# Side-chain edits in a minibinder against 3-oxoadipate enol-lactonase

The target was 3-oxoadipate enol-lactonase from Hyphomicrobiales, an enzyme in the bacterial breakdown of aromatic compounds. The binding site lay on a mostly helical surface that mixed nonpolar and charged side chains.

Target sequence: MLQQEARMMDGRYEFVTVSDQATIAFRRYGTPGKPRLLLIHSLALDGSIWTDVVSGLEAQAEIICIDCRGHGWSSRAPLSHAIERYADDIAEVLDKVGWDQAVVAGCSMGGCITQAFAARHPKRVSAMTLIDTTAWYGEEAPQEWRARAAKARAEGLASMAAFQATRWFGNRFRAENPRKIQEMMEIFVRNDLDAYEATCIMLGNADLRSALSGFHFPVSVIVGEEDYATPVESARQLAEAIPGASLTILPGARHLTPIECSDDVAEAIGKIIEAAAK

Starting binder, 93 residues: SDEEDEEDRKWFMWLFLYVLYGDELDEELYDKGEKKYEEVADELKGKDLSVFEKHRIVMKKFGFDDEETDSIRGQVAFAAFLALIVEDWDDYY

This is the structural model for those sequences.
């Protein structure tokens, strides 16, 4: 009984109360004693975006999937507009589980938080994978991200959900995977509007460009070829600015490659885990 | 592009009907559902309704009671319907 539980983590929710009194939820998967991996989800979704990636890595890693503040099972208060608070949440989860270092991978919003975490806590990062993300959303980002939150408040998150799904996934994936699409839309419409707004504001103010040249551990960058939210050019800029970073462009994929191309994403993370061990 | 918009419009229709009928959706149900979509969309034309008012009206016409309309499923079904009738998609991305 105890041997079986210690051998493979079962994905039960665990919680930590962080220094500003928010409660951060996370789930543990994989094999205790294997290399440590922490996964950070995209805006308005939760740690469940990693389900198929986890299946591909659970024999070779001990894995945490976090629900970021304001998302999933994490608390909706206090909220924060500062990406540094989201980065410090990651550090406090690592402290809770006794991980002095981890490989960290993040998708979209989670990629921004991963960069902020590496900038603030460089000794806690053994390697990094940046997925469907950017260091900076551009000069108009503060206004554009506030406008997106205002639209959600004026018309409800449901009004945006079908349009979001067309940006998340390519045509073939949407045609072949209706249940998965419905599940992701359901998570999106469940979001708290105040938390959604705070997170939009955080992303609109994020600028990690000055930190990139300081990442001196293995880094891989992944992008969907058809990503309209964080396009290939943004991923090239990340890979060019980060010493030694690799770039993988996934044909036909859009903004949520951990779901759309889970095998390719799991393979890339597996390679960066191996690079970290050397 | 007009071709991308038409492909997305076809997908929104399919999604709407899939959320309504699930795995039972076939060609016959699709055709009937699409025809009913057209009738309901026409009934909304020219009316000055908020998105929230449209949500209530539309889902009732598709047989949802108030609790079903407010449910996650009702919200997702309406999300797809709304995407079919909105003319300026740029505000929703």
């Amino acid at each position: 009984m105890l041997q079986q539980e210690a051998r493979m983590m079962d994905g039960r929710y665990e919680f930590v109360t962080v220094s500003d009194q928010a409660t951060i939820a996370f789930r543990r998967y994989g094999t205790p004693g294997k290399p440590r991996l922490l996964l950070i989800h995209s805006l308005a979704l939760d740690g469940s975006i990693w389900t198929d990636v986890v299946s591909g890595l659970e024999a070779q890693a001990e894995i945490i999937c976090i629900d970021c503040r304001g998302h999933g099972w994490s608390s909706r208060a206090p909220l924060s507009h500062a990406i540094e608070r989201y980065a410090d949440d990651i550090a406090e989860v690592l402290d809770k589980v006794g991980w002095d270092q981890a490989v960290v991978a993040g998708c979209s919003m989670g990629g921004c938080i991963t960069q902020a975490f590496a900038a603030r806590h460089p000794k806690r990062v053994s390697a990094m994978t940046l997925i469907d993300t950017t260091a900076w959303y551009g000069e108009e980002a503060p206004q554009e991200w506030r406008a997106r939150a205002a639209k959600a408040r004026a018309e409800g998150l449901a009004s945006m959900a079908a349009f979001q799904a067309t940006r998340w996934f390519g045509n073939r994936f949407r045609a072949e995977n209706p249940r998965k699409i419905q599940e992701m839309m359901e998570i999106f419409v469940r979001n708290d509007l105040d938390a959604y707004e705070a997170t939009c504001i955080m992303l609109g103010n994020a600028d990690l460009r000055s930190a990139l040249s300081g990442f001196h551990f293995p880094v891989s960058v992944i992008v969907g070829e058809e990503d309209y939210a964080t396009p290939v050019e943004s991923a090239r800029q990340l890979a060019e600015a980060i010493p030694g970073a690799s770039l993988t462009i996934l044909p036909g994929a859009r903004h949520l490659t951990p779901i759309e191309c889970s095998d390719d994403v799991a393979e890339a993370i597996g390679k960066i885990i191996e690079a970290a061990a050397k | 592009s007009d071709e991308e918009d038409e492909e997305d419009r076809k997908w929104f229709m399919w999604l709407f009907l899939y959320v309504l009928y699930g795995d039972e959706l076939d060609e016959e149900l699709y055709d009937k559902g699409e025809k009913k979509y057209e009738e309901v969309a026409d009934e909304l034309k020219g009316k000055d309704l908020s998105v929230f008012e449209k949500h209530r009206i539309v889902m009732k016409k598709f047989g949802f009671d108030d609790e079903e309309t407010d449910s996650i499923r009702g919200q997702v079904a309406f999300a797809a319907f709304l995407a079919l009738i909105v003319e300026d998609w740029d505000d929703y991305y």

All structures and binding outcomes reported here were computed, not measured. Each design was made from, and compared with, the best binder so far, called the template.

In the starting model, binder helix 1 lay along the target from A162 to M185, and helix 5 reached from target S159 to V189. Helix 3 met target A154, E155 and G156, while the binder's C-terminal tail gathered around target F163.

## Helix 3, helix 5 and the tail

Introduced into the starting binder, V51->P + Y93->F was a predicted setback for binding. In helix 3, V51 had rested against target E155. Proline gave up that contact, and neighbouring binder F52 lost target A154, E155 and G156. In the tail, F93 still met target F163 and R167 without the tyrosine hydroxyl. The losses pointed to proline disturbing helix 3, although the edits were not tested separately.

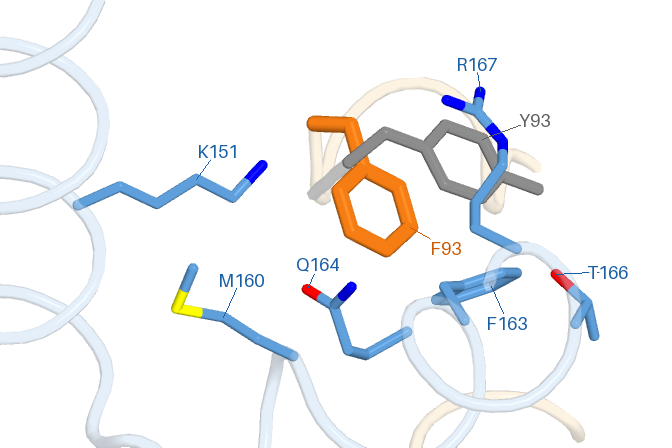
Y93->F near target F163 and R167, with the old side chain in gray, the new one in orange and target residues in blue. The close-ups each come from a single predicted structure, whose polar contacts are dashed; the description keeps to bonds found in a majority of the models.

Per the model, A79->V probably impaired recognition of the target severely. A79, in helix 5, had only grazed target A158, A161, A162 and M185, and with valine no reliable complex was predicted. The two extra methyl groups may not have fitted where the helix approached the target so closely.

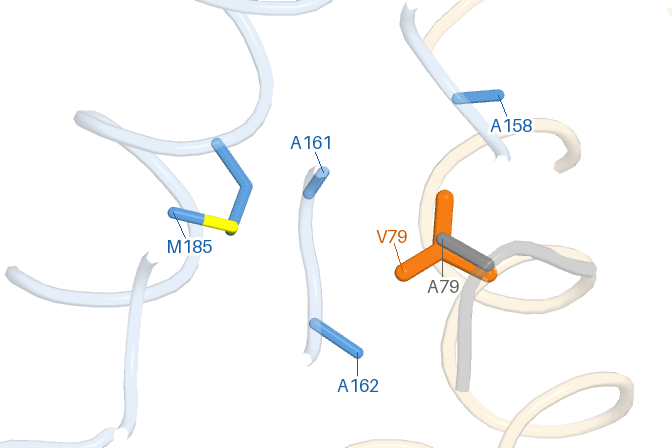
A79->V among target A158, A161, A162 and M185.

For V76->H + A80->V, predicted binding worsened sharply. Both positions lay in helix 5, where V76 had leaned on target M185 and E186, and A80 had just reached target A162. The variant could not be placed with confidence. A polar ring at 76 or added bulk at 80 could have been responsible.

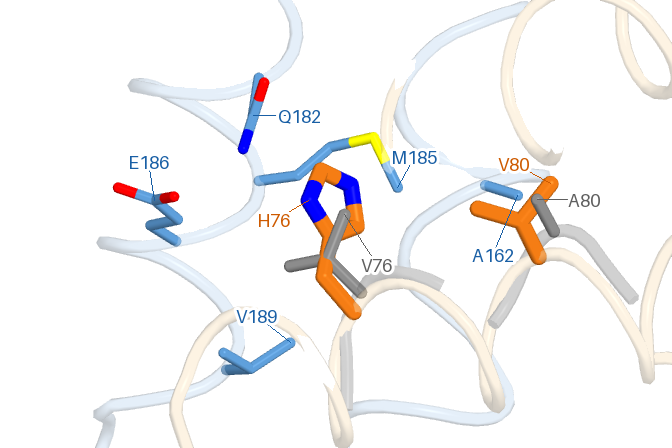
V76->H + A80->V, laid onto the template's pose, near target A162, M185 and E186.

## The aromatic contacts and their neighbours

W11->D was a major setback for predicted binding. The tryptophan in helix 1 had covered target A165, T166, R174 and I181, and without it the model found no dependable arrangement. Aspartate might have paired with R174, but a small charged group presumably could not replace the broad surface of the indole ring.

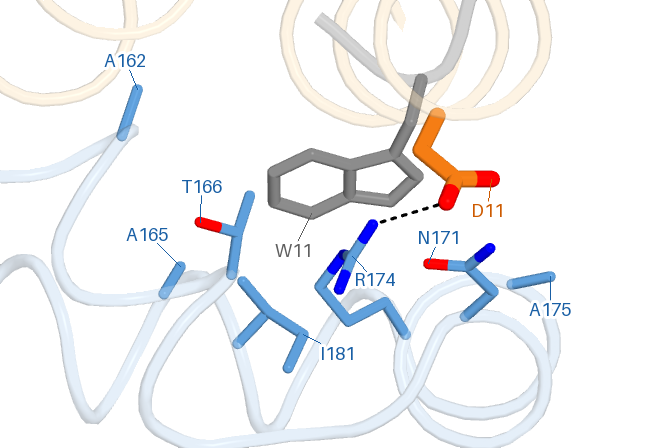
W11->D beside target A165, T166, R174 and I181.

According to the model, A80->K probably weakened recognition greatly. The light contact between this helix 5 alanine and target A162 gave way to an uncertain complex. Both designs that enlarged position 80 had now fared badly, suggesting little spare room there.

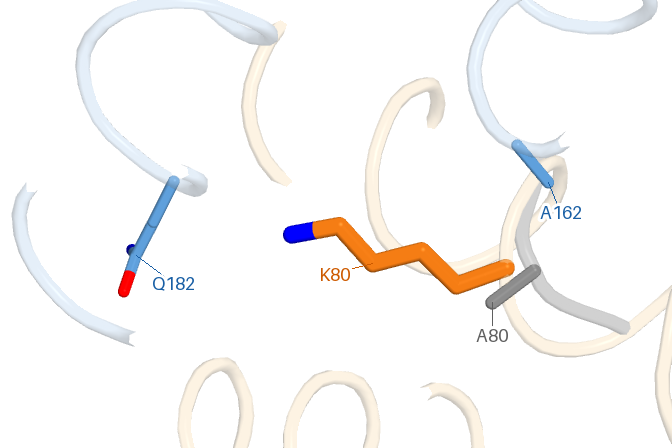
A80->K near target A162 and Q182.

With F12->T + A83->W, computed binding fell steeply. F12 in helix 1 had lain against target A162, F163 and T166, and A83 in helix 5 had also met F163. No trustworthy binding mode emerged. Removing one ring may have left a gap, and adding a larger one may have caused crowding, but the effects could not be separated.

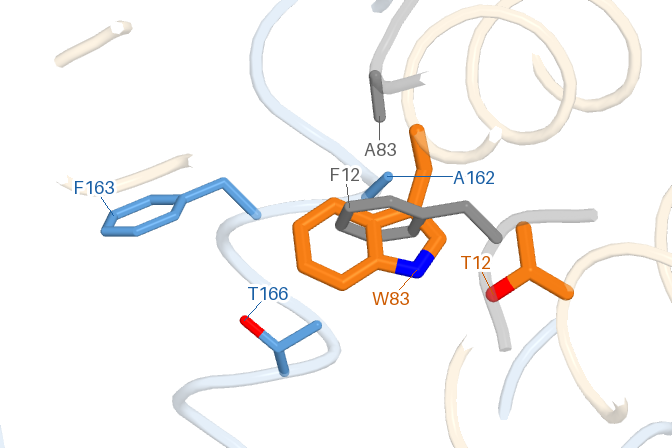
F12->T + A83->W around target A162, F163 and T166.

Introduced into the tail, Y92->D was a large predicted setback. The tyrosine had hydrogen-bonded to target K151 and E155 and also rested against S159 and F163. Aspartate kept no consistent contact. Binder A83 and V86 lost target F163, while Y93 exchanged target R167 for M160. The tyrosine therefore appeared to help position the whole cluster around F163.

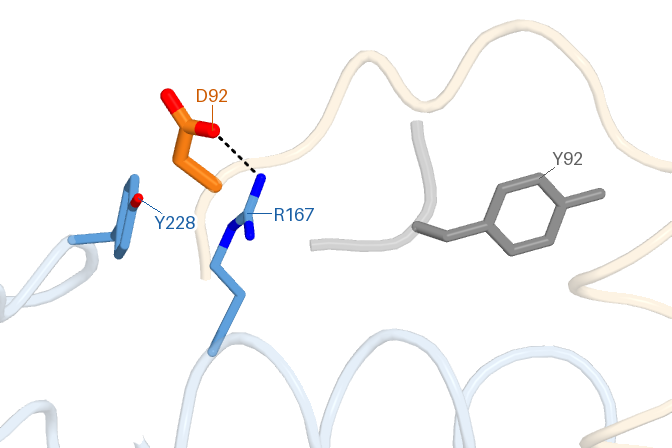
Y92->D, with the old binder laid onto the new pose and target R167 and Y228 drawn.

Per the model, A83->V + D91->I probably impaired recognition heavily. V83 no longer met target F163 and only brushed A162, and I91 in the tail lost the faint contact that aspartate had made with target K151. Binder F12 and V86 also left F163, and W11 left target T166. New contacts from binder V19 to target Q182 and from binder Q75 to target V189 evidently did not compensate. Crowding at 83 was a plausible but unproven cause.

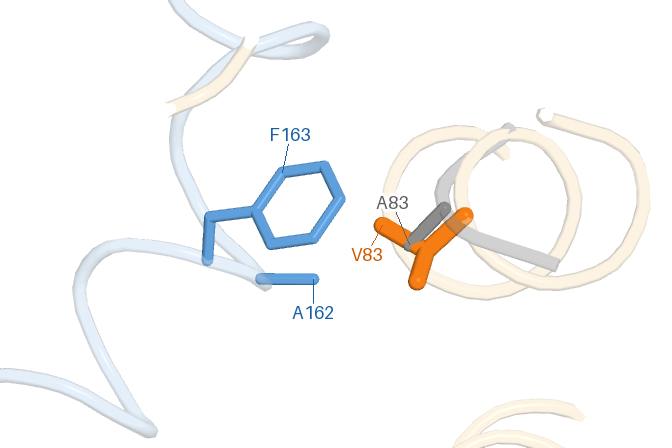
A83->V near target A162 and F163.

## Helix 1 and helix 3

For W14->M + L15->F, predicted binding improved. In helix 1, W14 had rested on target P178, whereas methionine only skimmed target R174. L15 had met target M185, and phenylalanine extended that contact to I181 and Q182. Binder W11 also gained a hydrogen bond to the backbone of target R174, and binder Y18 reached target R179. The larger ring at 15 may have filled this largely nonpolar patch better, though neither edit was tested alone. This design became the template, carrying both edits forward.

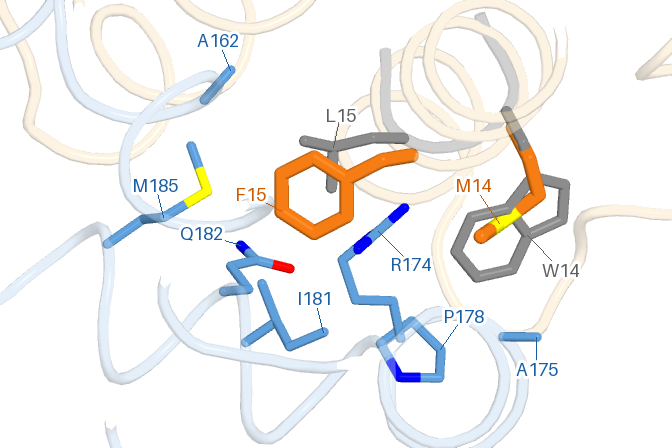
W14->M + L15->F beside target R174, P178, I181, Q182 and M185.

Introduced into the new template, V51->N set predicted binding back. Valine had lain against target E155, whereas asparagine made only glancing contact with E155 and S159. Binder D91 gained a backbone hydrogen bond to target K151, but binder F52 again lost target A154, E155 and G156. Proline and asparagine both suit the middle of a helix poorly, so valine may have served partly to hold its aromatic neighbour in place.

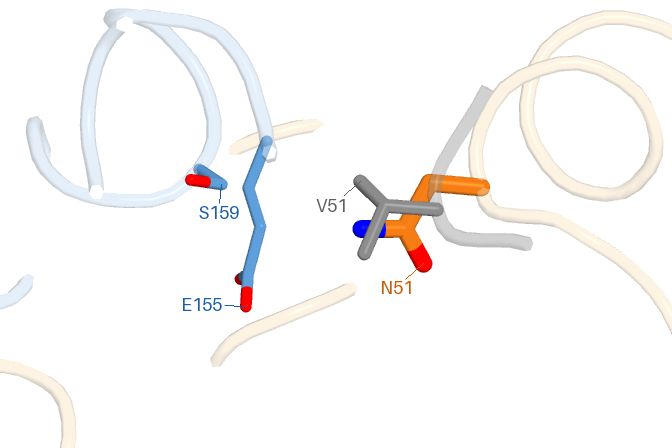
V51->N near target E155 and S159.

In the model, F12->H probably damaged recognition severely. Phenylalanine had engaged target A162, F163 and T166, but histidine kept only a marginal contact with T166. Binder W11 lost target A165 and T166, and binder E7 lost a hydrogen bond to target N171. As with the threonine tried earlier, a smaller, more polar side chain seemed ill suited to this hydrophobic spot.

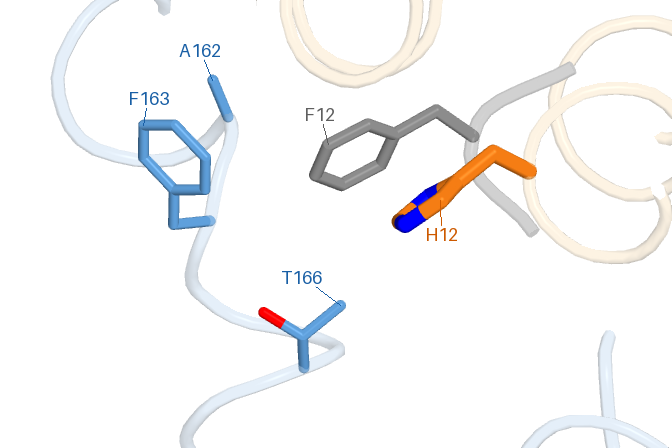
F12->H beside target A162, F163 and T166.

## The charged edges and adjoining contacts

With F52->E + I72->D, predicted binding held about level. E52 in helix 3 gave up the phenylalanine's contacts with target A154, E155 and G156, and binder V51 lost E155 too. In helix 5, I72 had touched target E186, V189 and R190. Aspartate released V189, which binder Q75 picked up, and formed a salt bridge with R190. A loss at one edge may have offset a gain at the other, and the template was retained.

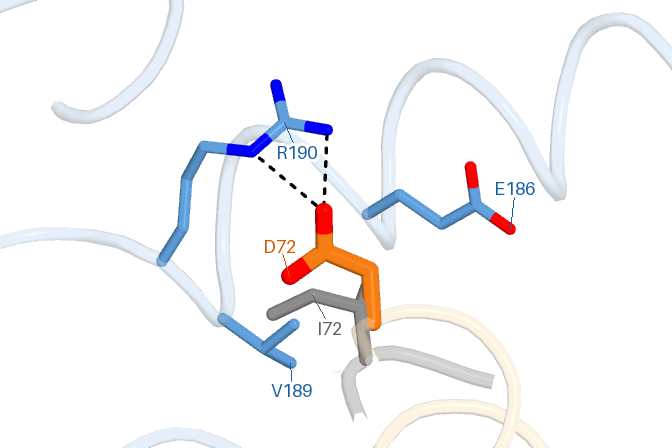
I72->D near target E186, V189 and R190.

D23->L was a severe setback for computed binding. This aspartate, in the loop after helix 1, had formed a salt bridge with target R179, and leucine found no lasting partner. Farther away, binder W11 lost target A165 and T166, and binder F12 lost target F163. The charge pair may have helped to hold the entire helix in register.

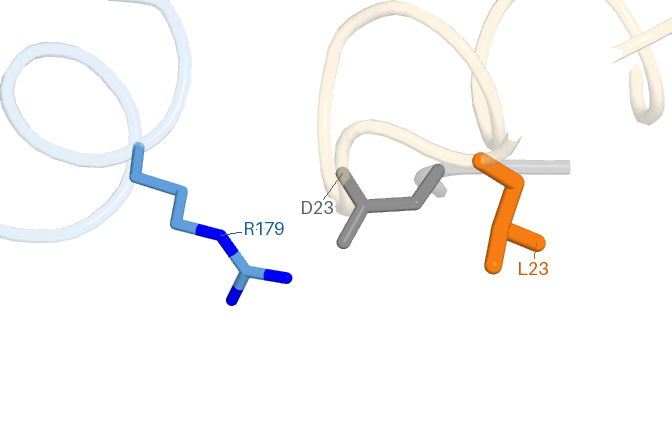
D23->L near target R179.

Per the model, V76->L + Y93->N probably impaired recognition greatly. L76 in helix 5 kept target M185 and V189 but lost E186. In the tail, N93 hydrogen-bonded to target R167 but gave up the tyrosine's contact with F163 and its backbone hydrogen bond to R148. Binder D8 gained a salt bridge to target R167, yet binder E7, F15 and Y18 lost target N171, I181 and R179, respectively. Either the longer side chain or the missing ring could have shifted the interface.

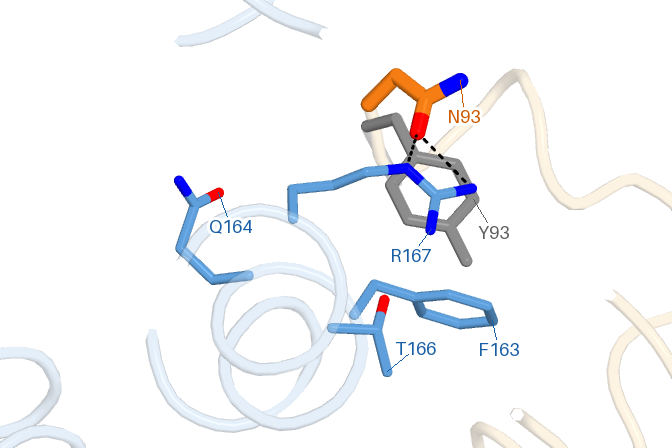
Y93->N near target F163 and R167.

For I72->D alone, predicted binding improved. Aspartate again replaced the isoleucine's contact with target V189 by a salt bridge to R190, and binder Q75 took over V189. That pairing apparently outweighed the nearby like charge of target E186 and the loss of tail contacts with target M160 and R148. Set against the earlier neutral pair, the result implied that F52->E had cancelled the benefit. This design became the template.

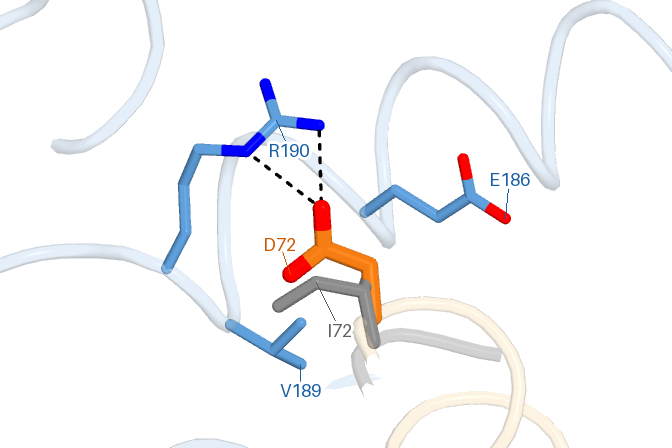
I72->D beside target E186, V189 and R190.

Introduced into that template, F15->K + V51->E was a major predicted setback. F15 in helix 1 had spanned target P178, I181, Q182 and M185, and V51 in helix 3 had met target E155. The variant yielded no reliable complex. Lysine would have put a charge into a largely nonpolar patch, and glutamate would have faced another acid, so either edit could have contributed.

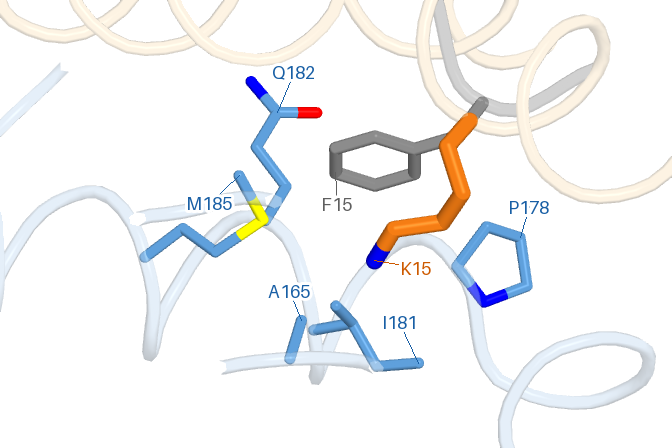
F15->K, laid onto the template's pose, near target P178, I181, Q182 and M185.

## The resulting interface

The best design carried W14->M + L15->F + I72->D. It was predicted to bind far better than the starting binder, and its interface was modelled with confidence.

Final sequence: SDEEDEEDRKWFMMFFLYVLYGDELDEELYDKGEKKYEEVADELKGKDLSVFEKHRIVMKKFGFDDEETDSDRGQVAFAAFLALIVEDWDDYY

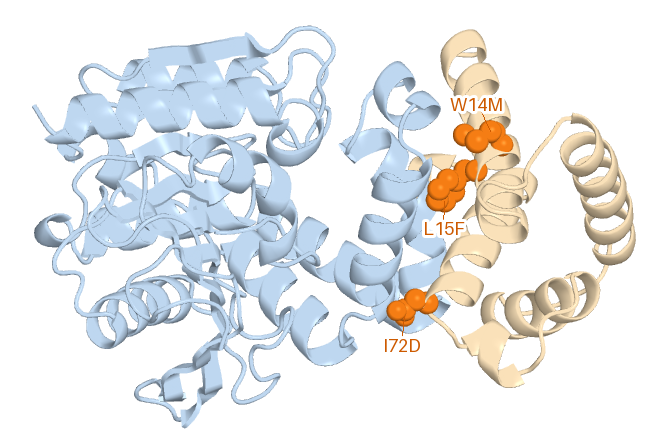
The whole final complex, with the target in pale blue, the binder in pale orange and the side chains that differ from the start as orange spheres.

The predictions favored large nonpolar side chains along binder helix 1: W11 over target A165, T166, R174 and I181, F12 against target A162 and F163, and F15 across target P178, I181, Q182 and M185. They also favored surrounding target F163 with binder A83, V86, W89, Y92 and Y93, with Y92 hydrogen-bonded to target E155. Binder V51 and F52 were best kept nonpolar beside target A154 to G156.

At the edges, the models favored acids facing target arginines: binder D23 with R179 and D72 with R190. Binder D8 paired similarly with R174 but was never edited. Helix 5 appeared to need small side chains, with alanine at 79 and 80 and, on the evidence of paired edits only, alanine at 83 and valine at 76. The predictions argued against adding bulk to that face, replacing the interface aromatics with polar or charged residues, or removing the acid at position 23.